Student: The target is the DUF1279 domain-containing protein from Stentor coeruleus, possibly just one domain of it, and the binder is a 64-residue minibinder.
Target sequence: MASLFENWKKHLEEIGIDKNQIIKGTFVFTGIASLYVTSLWGLCYVLSPTRYLVNTIKWNYLTKAYENGMMKAKEAKFLQKMPEQYRGRLTLSFGEMLALKVVLAPVGLPFKVWLTVKIMQVTNQR
Starting binder: PVAAGLRIVLKENPPSKESLKQLAIAIYLAMQEVKEWGDDEPTKEIMKEVEKVLEEVVEAIKPN

The predicted pose of the binder on its target:
Amino acid sequence: MASLFENWKKHLEEIGIDKNQIIKGTFVFTGIASLYVTSLWGLCYVLSPTRYLVNTIKWNYLTKAYENGMMKAKEAKFLQKMPEQYRGRLTLSFGEMLALKVVLAPVGLPFKVWLTVKIMQVTNQR
Amino acid sequence: PVAAGLRIVLKENPPSKESLKQLAIAIYLAMQEVKEWGDDEPTKEIMKEVEKVLEEVVEAIKPN
Repeated sequence: MASLFENWKKHLEEIGIDKNQIIKGTFVFTGIASLYVTSLWGLCYVLSPTRYLVNTIKWNYLTKAYENGMMKAKEAKFLQKMPEQYRGRLTLSFGEMLALKVVLAPVGLPFKVWLTVKIMQVTNQR
Repeated sequence: PVAAGLRIVLKENPPSKESLKQLAIAIYLAMQEVKEWGDDEPTKEIMKEVEKVLEEVVEAIKPN
């Protein structure tokens, strides 16, 4: 795992990519990804959409993504510290967010990649 | 599907060396995010797609 990403980092450096650009890209991408998941979490908290979609559309892909997301949400210690009155809803919506990240990856990942590139282009070229 | 979306992003950017380098960085970081999603079968497939697109972008930079 770590060796795979270290090999890719070395490949990027070999083609002329500066370590400073990788650091800047990390900052930009992390910010975009954080805003993306926070927005998605908020929407899931309000709407609970994957629960209805799983019950309506019986995709194995969607069902597995939902199950995995809920398992990870139940394991999250920061959610376990939340006030009891909100903890159930927050845990459910967090699991829904994790499931939707995977389901929406064909759009979400390209969007995050595209936006990262555009921000880096503006800030690097200036 | 993920690979198709990433290839659209590749086609939307000018084929300059600087633009391709920035795209390679962004895809590399996306690959790191996907790894953190887990090791279940849907996530592994997404990981393979992302890595394949990254290889294509790096090859586009290298063959000079």
Where does the binder sit?

Tutor: Its three helices cover a largely helical site. One part is the target's early stretch, with F5, W8, L12 and I15; another is the later stretch from K101 to N124, rich in nonpolar residues such as V113 and V117 but edged with polar ones such as Q121. Helix 2 of the binder runs between them, helix 1 lies near P106 and P110, and helix 3 lies near W8. Everything here, structures and effects alike, comes from a structure prediction model; nobody has collected binding data.

Student: Step one changes helix 2 with Y28E+K35L+E36R. Is this variant worse at binding than the starting design?

Tutor: No, they're predicted to be comparable, so the start remains the best design so far. Y28 hydrogen-bonds to the backbone of F5 and touches F5, W8, K9 and L12; E28 keeps only F5 and L12. L35 swaps K35's contacts with M1 and F5 for one with L4, and R36 finds no lasting partner. The contacts don't explain why so much loss costs so little.

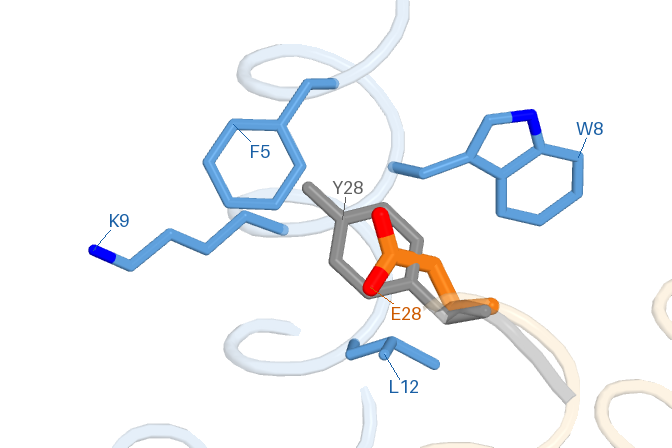
Y28E with target residues F5, W8, K9 and L12; the old side chain is gray, the new one orange and the target blue. Only one of the repeated predictions is pictured each time, with dashes for its possible hydrogen bonds; the text follows the consensus of the predictions, so the two can differ.

Student: Step two is P1G+Q22F+K35D, at the binder's first residue and two helix 2 positions. Does it improve binding to the target?

Tutor: Yes, by a large predicted margin, and all three mutations are carried forward. Q22 touches M120 and Q121, while F22 also reaches V117 and N124. D35 keeps K35's contacts with M1 and F5, and G1 nearly loses P1's contact with P106. The larger, nonpolar F22 may add useful contact, but the three mutations arrive together, so none can claim the gain.

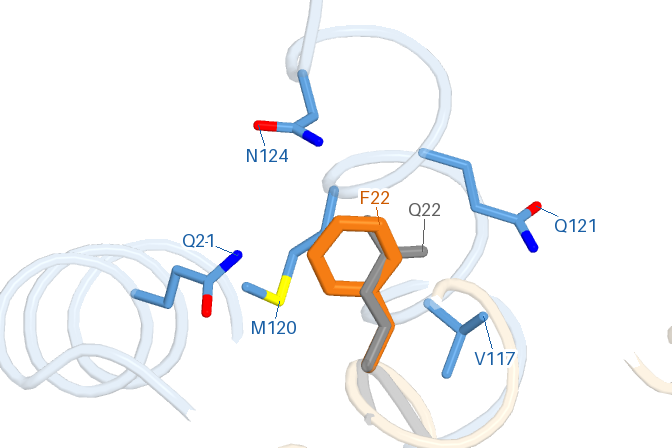
Q22F with target residues Q21, V117, M120, Q121 and N124.

Student: Step three is S19N+M47F, on helices 2 and 3. How does it look for binding?

Tutor: Promising: binding is predicted to improve, and both mutations join the best design so far. M47 has only a glancing contact with F5, whereas F47 rests against M1, L4 and F5. N19 keeps S19's hydrogen bond to Q121. The broad aromatic ring probably suits that nonpolar patch, though the pair isn't separated here.

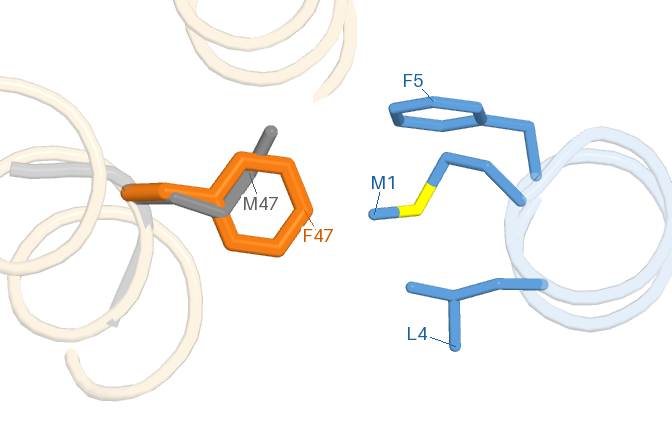
M47F with target residues M1, L4 and F5.

Student: Step four is L6F+I27L, on helices 1 and 2. Rate it as a modification to the binder's binding.

Tutor: Harmful, most likely: the prediction is worse, and the best design so far stands. F6 keeps L6's contacts with P110 and V113 and adds L109, while L27 still touches V113. Elsewhere, hydrogen bonds from N13 to K118 and from E18 to N124 disappear. Perhaps the bulkier ring disturbs its surroundings, but I27L could also contribute.

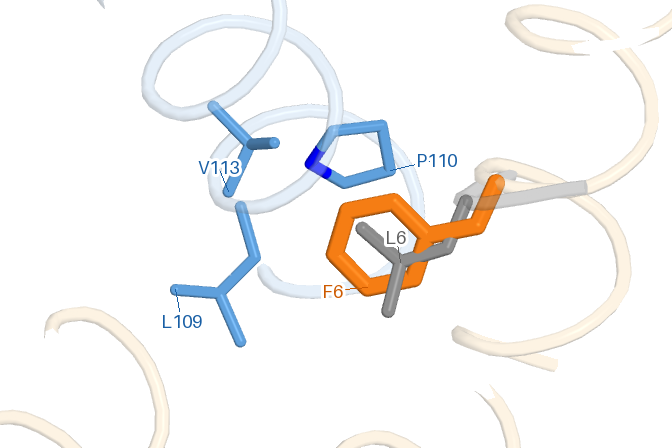
L6F with target residues L109, P110 and V113.

Student: Step five has L6F again, now with Q32K on helix 2 and E55K on helix 3. Is the variant worse than the best design so far?

Tutor: Yes, worse by prediction, so it isn't kept. F6 again gains L109, K32 still touches F5 as Q32 does, and K55 still touches W8 as E55 does. N13 loses a hydrogen bond to Q121. The local contacts alone don't show where the cost lies; testing the two lysines without L6F would help.

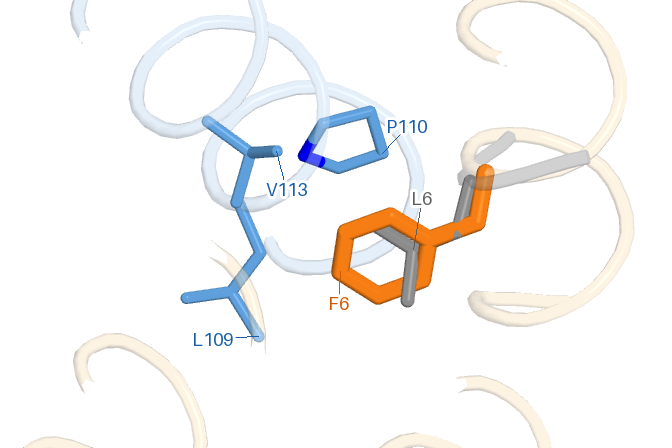
L6F, here alongside Q32K and E55K, with target residues L109, P110 and V113.

Student: Then step six is exactly that: Q32K+E55K, with L6 intact. Does it improve binding?

Tutor: No, it's predicted to be roughly neutral, and the best design so far is unchanged. Both lysines keep the old contacts, K32 with F5 and K55 with W8. Compared with step five, this pins the predicted penalty on L6F in that setting. Leucine's size seems to suit the spot by P110 and V113 better than phenylalanine's, despite the extra contact.

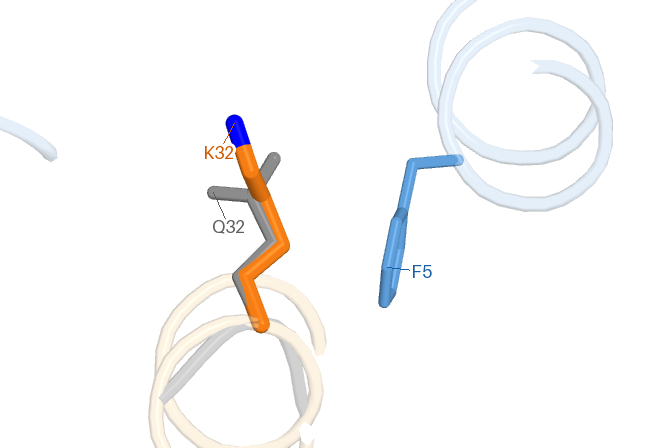
Q32K with target residue F5.

Student: Step seven is A26Y+L54I, on helices 2 and 3. How does it look for binding?

Tutor: Poor; binding is predicted to deteriorate, and neither mutation is kept. A26 touches V113 and T116; Y26 gives up V113 for V117 and M120. I54 stays against W8, as L54 does. Hydrogen bonds from N13, E18 and N19 are lost nearby, so the large tyrosine may be crowding a place that suits small alanine, though L54I isn't ruled out.

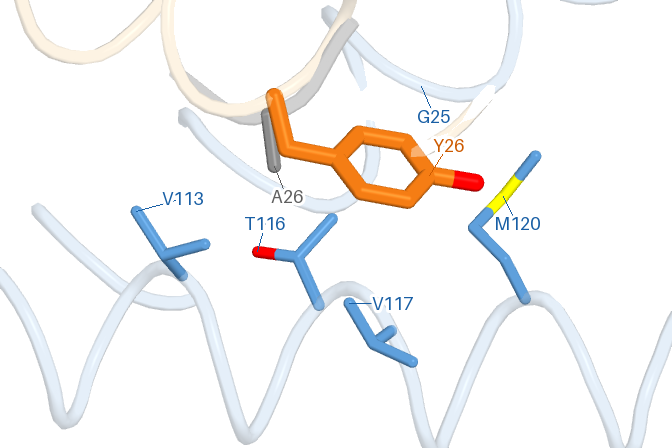
A26Y with target residues G25, V113, T116, V117 and M120.

Student: Step eight is A24P+E36A, both on helix 2. Rate it as a modification.

Tutor: Harmful, most likely, with a worse prediction, so the best design so far stays. A24 only grazes L12 and I17, while P24 settles on I17. E36 has a faint contact with K72 that A36 lacks. Proline tends to disrupt a helix, which may explain the loss of I25's contact with M120 and of hydrogen bonds from N13 and E18.

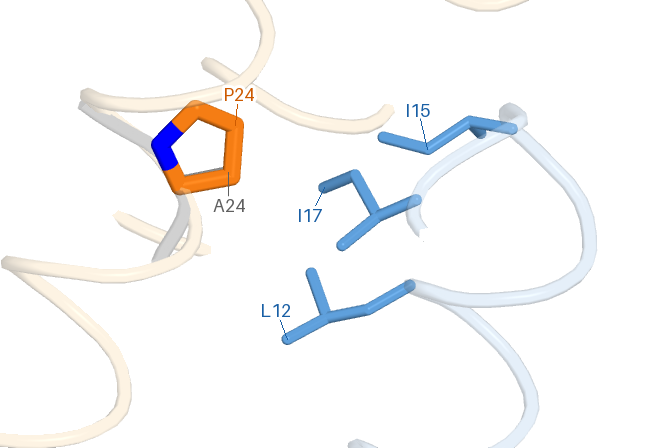
A24P with target residues L12, I15 and I17.

Student: Step nine is N19S+F22I, again on helix 2. Is this variant worse than the best design so far?

Tutor: No, they're comparable by prediction, and the best design so far carries on unchanged. S19 keeps the hydrogen bond to Q121. I22 holds V117, M120 and Q121 but drops F22's contact with N124. Isoleucine is also nonpolar, which may be why it substitutes well enough, even with some nearby hydrogen bonds gone.

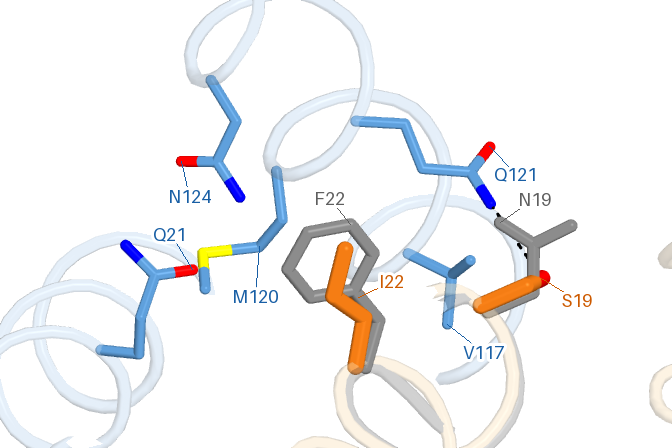
F22I and N19S with target residues Q21, V117, M120, Q121 and N124.

Student: Step ten changes three large helix 2 residues: I25F+Y28W+W37V. Does it improve binding?

Tutor: No, it makes predicted binding much worse, and all three are dropped. V37 loses every packing contact W37 makes, with K101, V102, A105 and L109, though its backbone still hydrogen-bonds to K72. F25 loses Q21 and M120 but gains G25. W28 keeps the hydrogen bond to F5's backbone but no longer packs against F5's side. The smaller V37 probably leaves a gap, but the blame can't be divided.

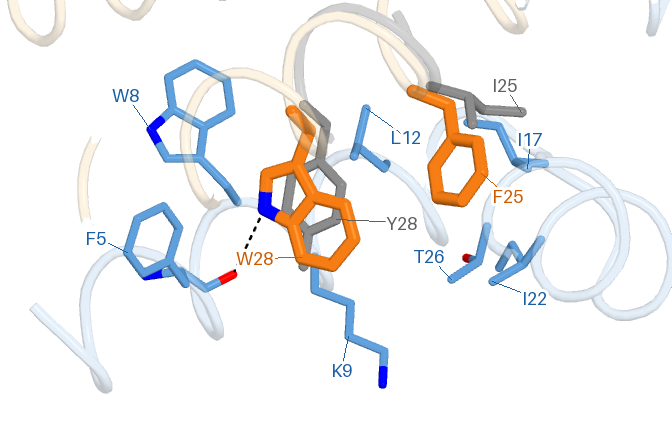
I25F and Y28W with target residues F5, W8, K9, L12, I17, I22 and T26.

Student: Step eleven is L6A+A24E, on helices 1 and 2. How does it look for binding?

Tutor: Poor; predicted binding falls sharply, and the best design so far stands. A6 loses both of L6's contacts, P110 and V113. V2 also comes away from A105 and P106, and V9 from P110. E24 touches L12 and I17, putting a charge beside nonpolar residues. Alanine is probably too short to hold helix 1 in place, but E24 may share the cost.

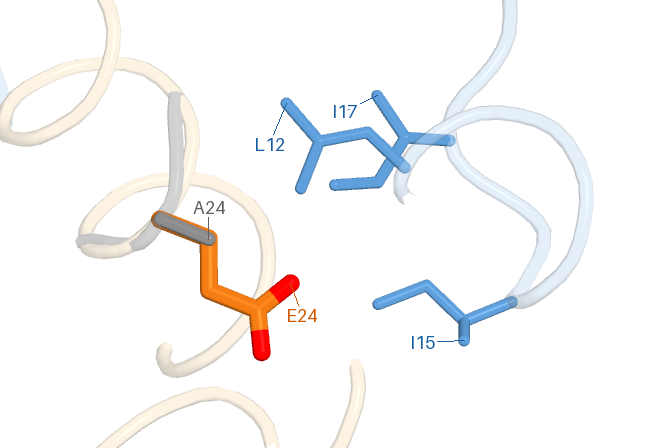
A24E with target residues L12, I15 and I17.

Student: Step twelve is L6W+F22E+I46M, one mutation on each helix. Rate it.

Tutor: Harmful, most likely: binding is predicted to be worse, and nothing is kept. W6 holds P110 and V113 and adds L109. E22 loses V117 but hydrogen-bonds to N124, while M46 trades I46's contact with V102 for A105. Tryptophan may be too bulky at position 6, as phenylalanine seems to be, but three changes blur the reading.

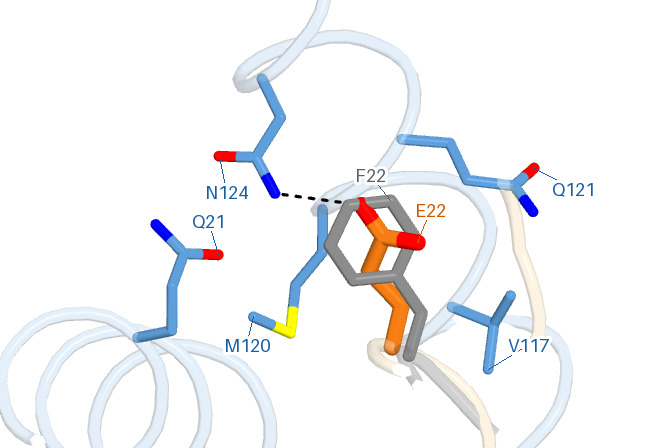
F22E with target residues Q21, V117, M120, Q121 and N124.

Student: Step thirteen is G1A+L6V+V58F, at the first residue and on helices 1 and 3. Is it worse than the best design so far?

Tutor: Yes, far worse by prediction, so it goes no further. A1 gains P106, and F58 keeps W8 and I15 while adding H11. V6, however, loses V113 and has only a slight hold on P110. Valine is smaller than leucine and probably fills this spot poorly, though F58 could also be costly.

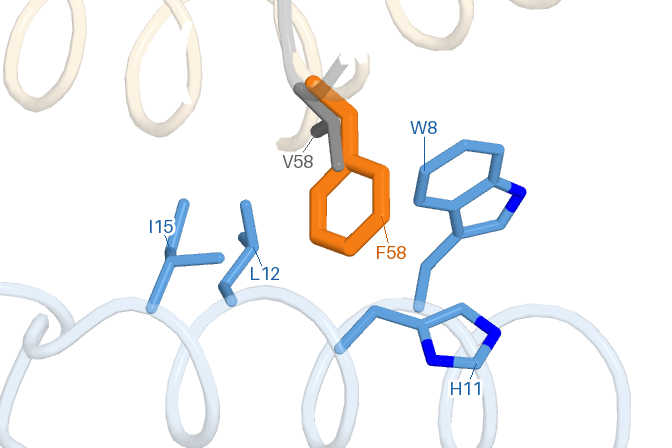
V58F with target residues W8, H11, L12 and I15.

Student: Step fourteen is F22D+Q32P, both on helix 2. Does it improve binding?

Tutor: No, it's roughly neutral by prediction, and the best design so far is retained. D22 keeps only M120 from F22's contacts but forms a salt bridge with R126, as E18 now does too. P32 still touches F5. The new charge pairing may offset the lost nonpolar contact, which suggests that position 22 doesn't strictly need an aromatic.

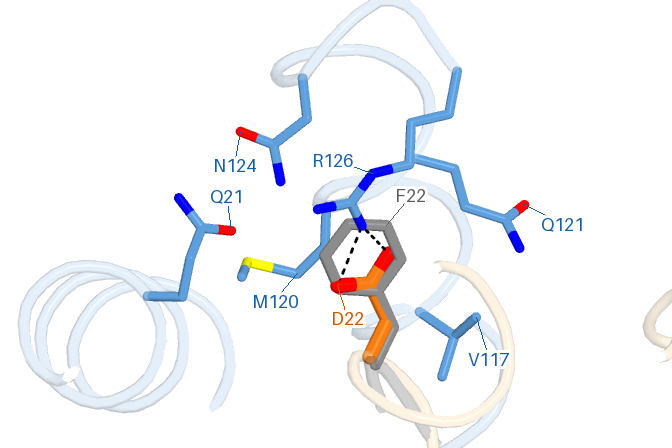
F22D with target residues Q21, V117, M120, Q121, N124 and R126.

Student: Step fifteen is K21R+E36W on helix 2 plus E51D on helix 3. How does it look for binding?

Tutor: Poor; binding is predicted to weaken, and the mutations are not kept. R21 holds G16 and I17 and adds a hydrogen bond to I15's backbone. W36 finds no lasting contact. D51 keeps E51's hydrogen bond to W8 but not the packing, plausibly because aspartate is shorter. Which change matters most is unresolved.

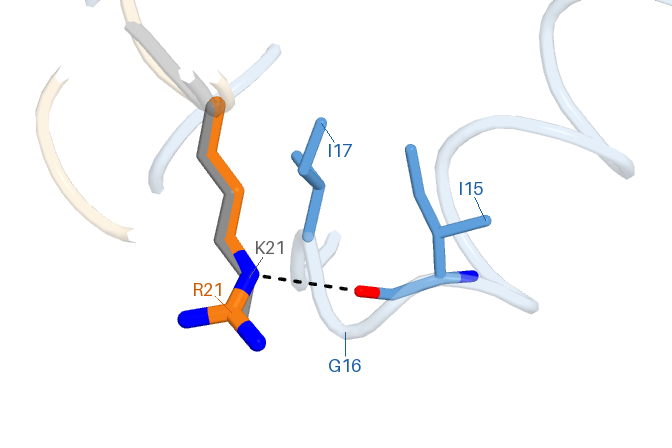
K21R with target residues I15, G16 and I17.

Student: Step sixteen is A24V+M31A, on helix 2. Rate it as a modification.

Tutor: Harmful, most likely, since the prediction is worse; the best design so far remains. V24 makes fuller contact with L12, I15 and I17 than A24 does. A31 keeps F5 but loses M31's contact with W8, and Y28 loses its hydrogen bond to F5's backbone. The shorter A31 probably covers less of W8, though V24 may also push on its neighbors.

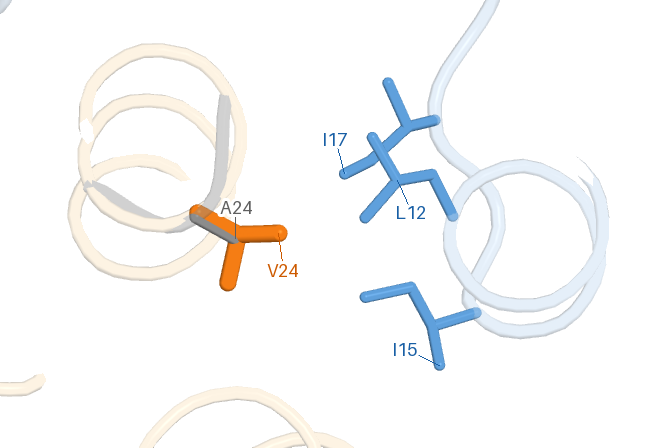
A24V with target residues L12, I15 and I17.

Student: Step seventeen is Q32N+D35G on helix 2 and L54A on helix 3. Is it worse than the best design so far?

Tutor: Yes, worse by prediction, so it is set aside. N32 still touches F5, but G35 loses D35's contacts with M1 and F5, and A54 loses L54's contact with W8. Cutting back two side chains probably exposes part of that surface, with no way to split the cost between them.

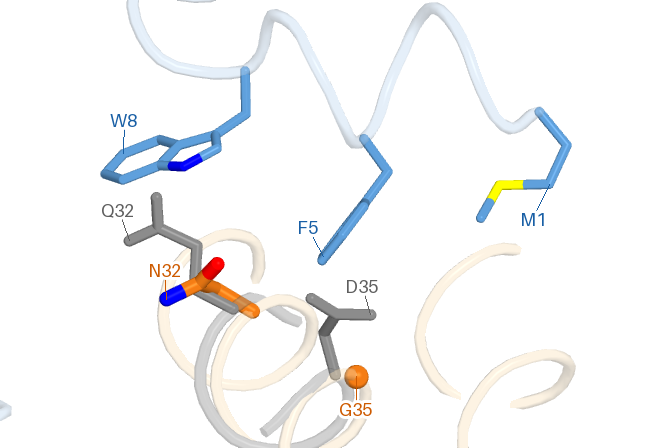
Q32N and D35G with target residues M1, F5 and W8.

Student: That was the last step. Which design comes out on top?

Tutor: The one from step three, carrying P1G, S19N, Q22F, K35D and M47F. It is predicted to bind far better than the start, and the model is confident in its interface.
Final design: GVAAGLRIVLKENPPSKENLKFLAIAIYLAMQEVDEWGDDEPTKEIFKEVEKVLEEVVEAIKPN

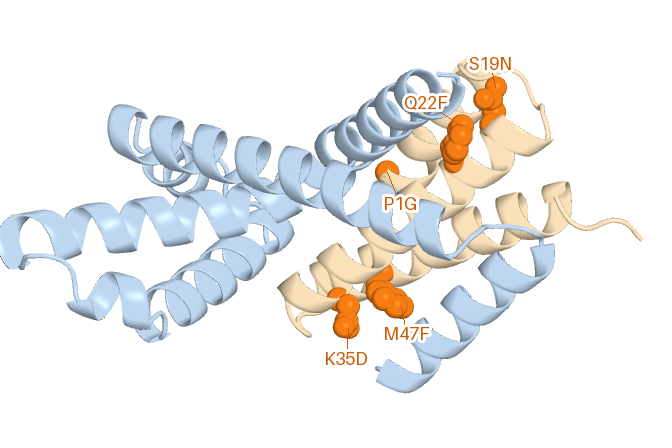
The whole final complex, with the target pale blue, the binder pale orange and the side chains that differ from the start as orange spheres.

Student: So what does this target want from a binder?

Tutor: The predictions favor a nonpolar core with polar contacts at its rim. The clearest lesson is at position 6: keep leucine against P110 and V113. Phenylalanine carries a cost of its own, and the variants with tryptophan, alanine or valine all do worse too, though in company.

On helix 2, W37 covers K101, V102, A105 and L109, and the variant that shrinks it fares very badly, along with two other changes. Small A26 and A24 look worth keeping: tyrosine at 26, and proline, glutamate or valine at 24, all appear in weaker variants. Position 22 is more forgiving, since isoleucine and aspartate both appear in neutral ones. Y28 makes many contacts, yet a variant with glutamate there is neutral, so its importance is uncertain.

On helix 3, F47 suits the patch of M1, L4 and F5, while E51, L54 and V58 gather around W8. Variants that alter those three do worse, always alongside other mutations. Lysine at 32 and 55 is tolerated.

What to avoid, then, is trimming side chains that fill the nonpolar surface, or assuming that a bigger one must help: L6F gains a contact and is still predicted to bind worse.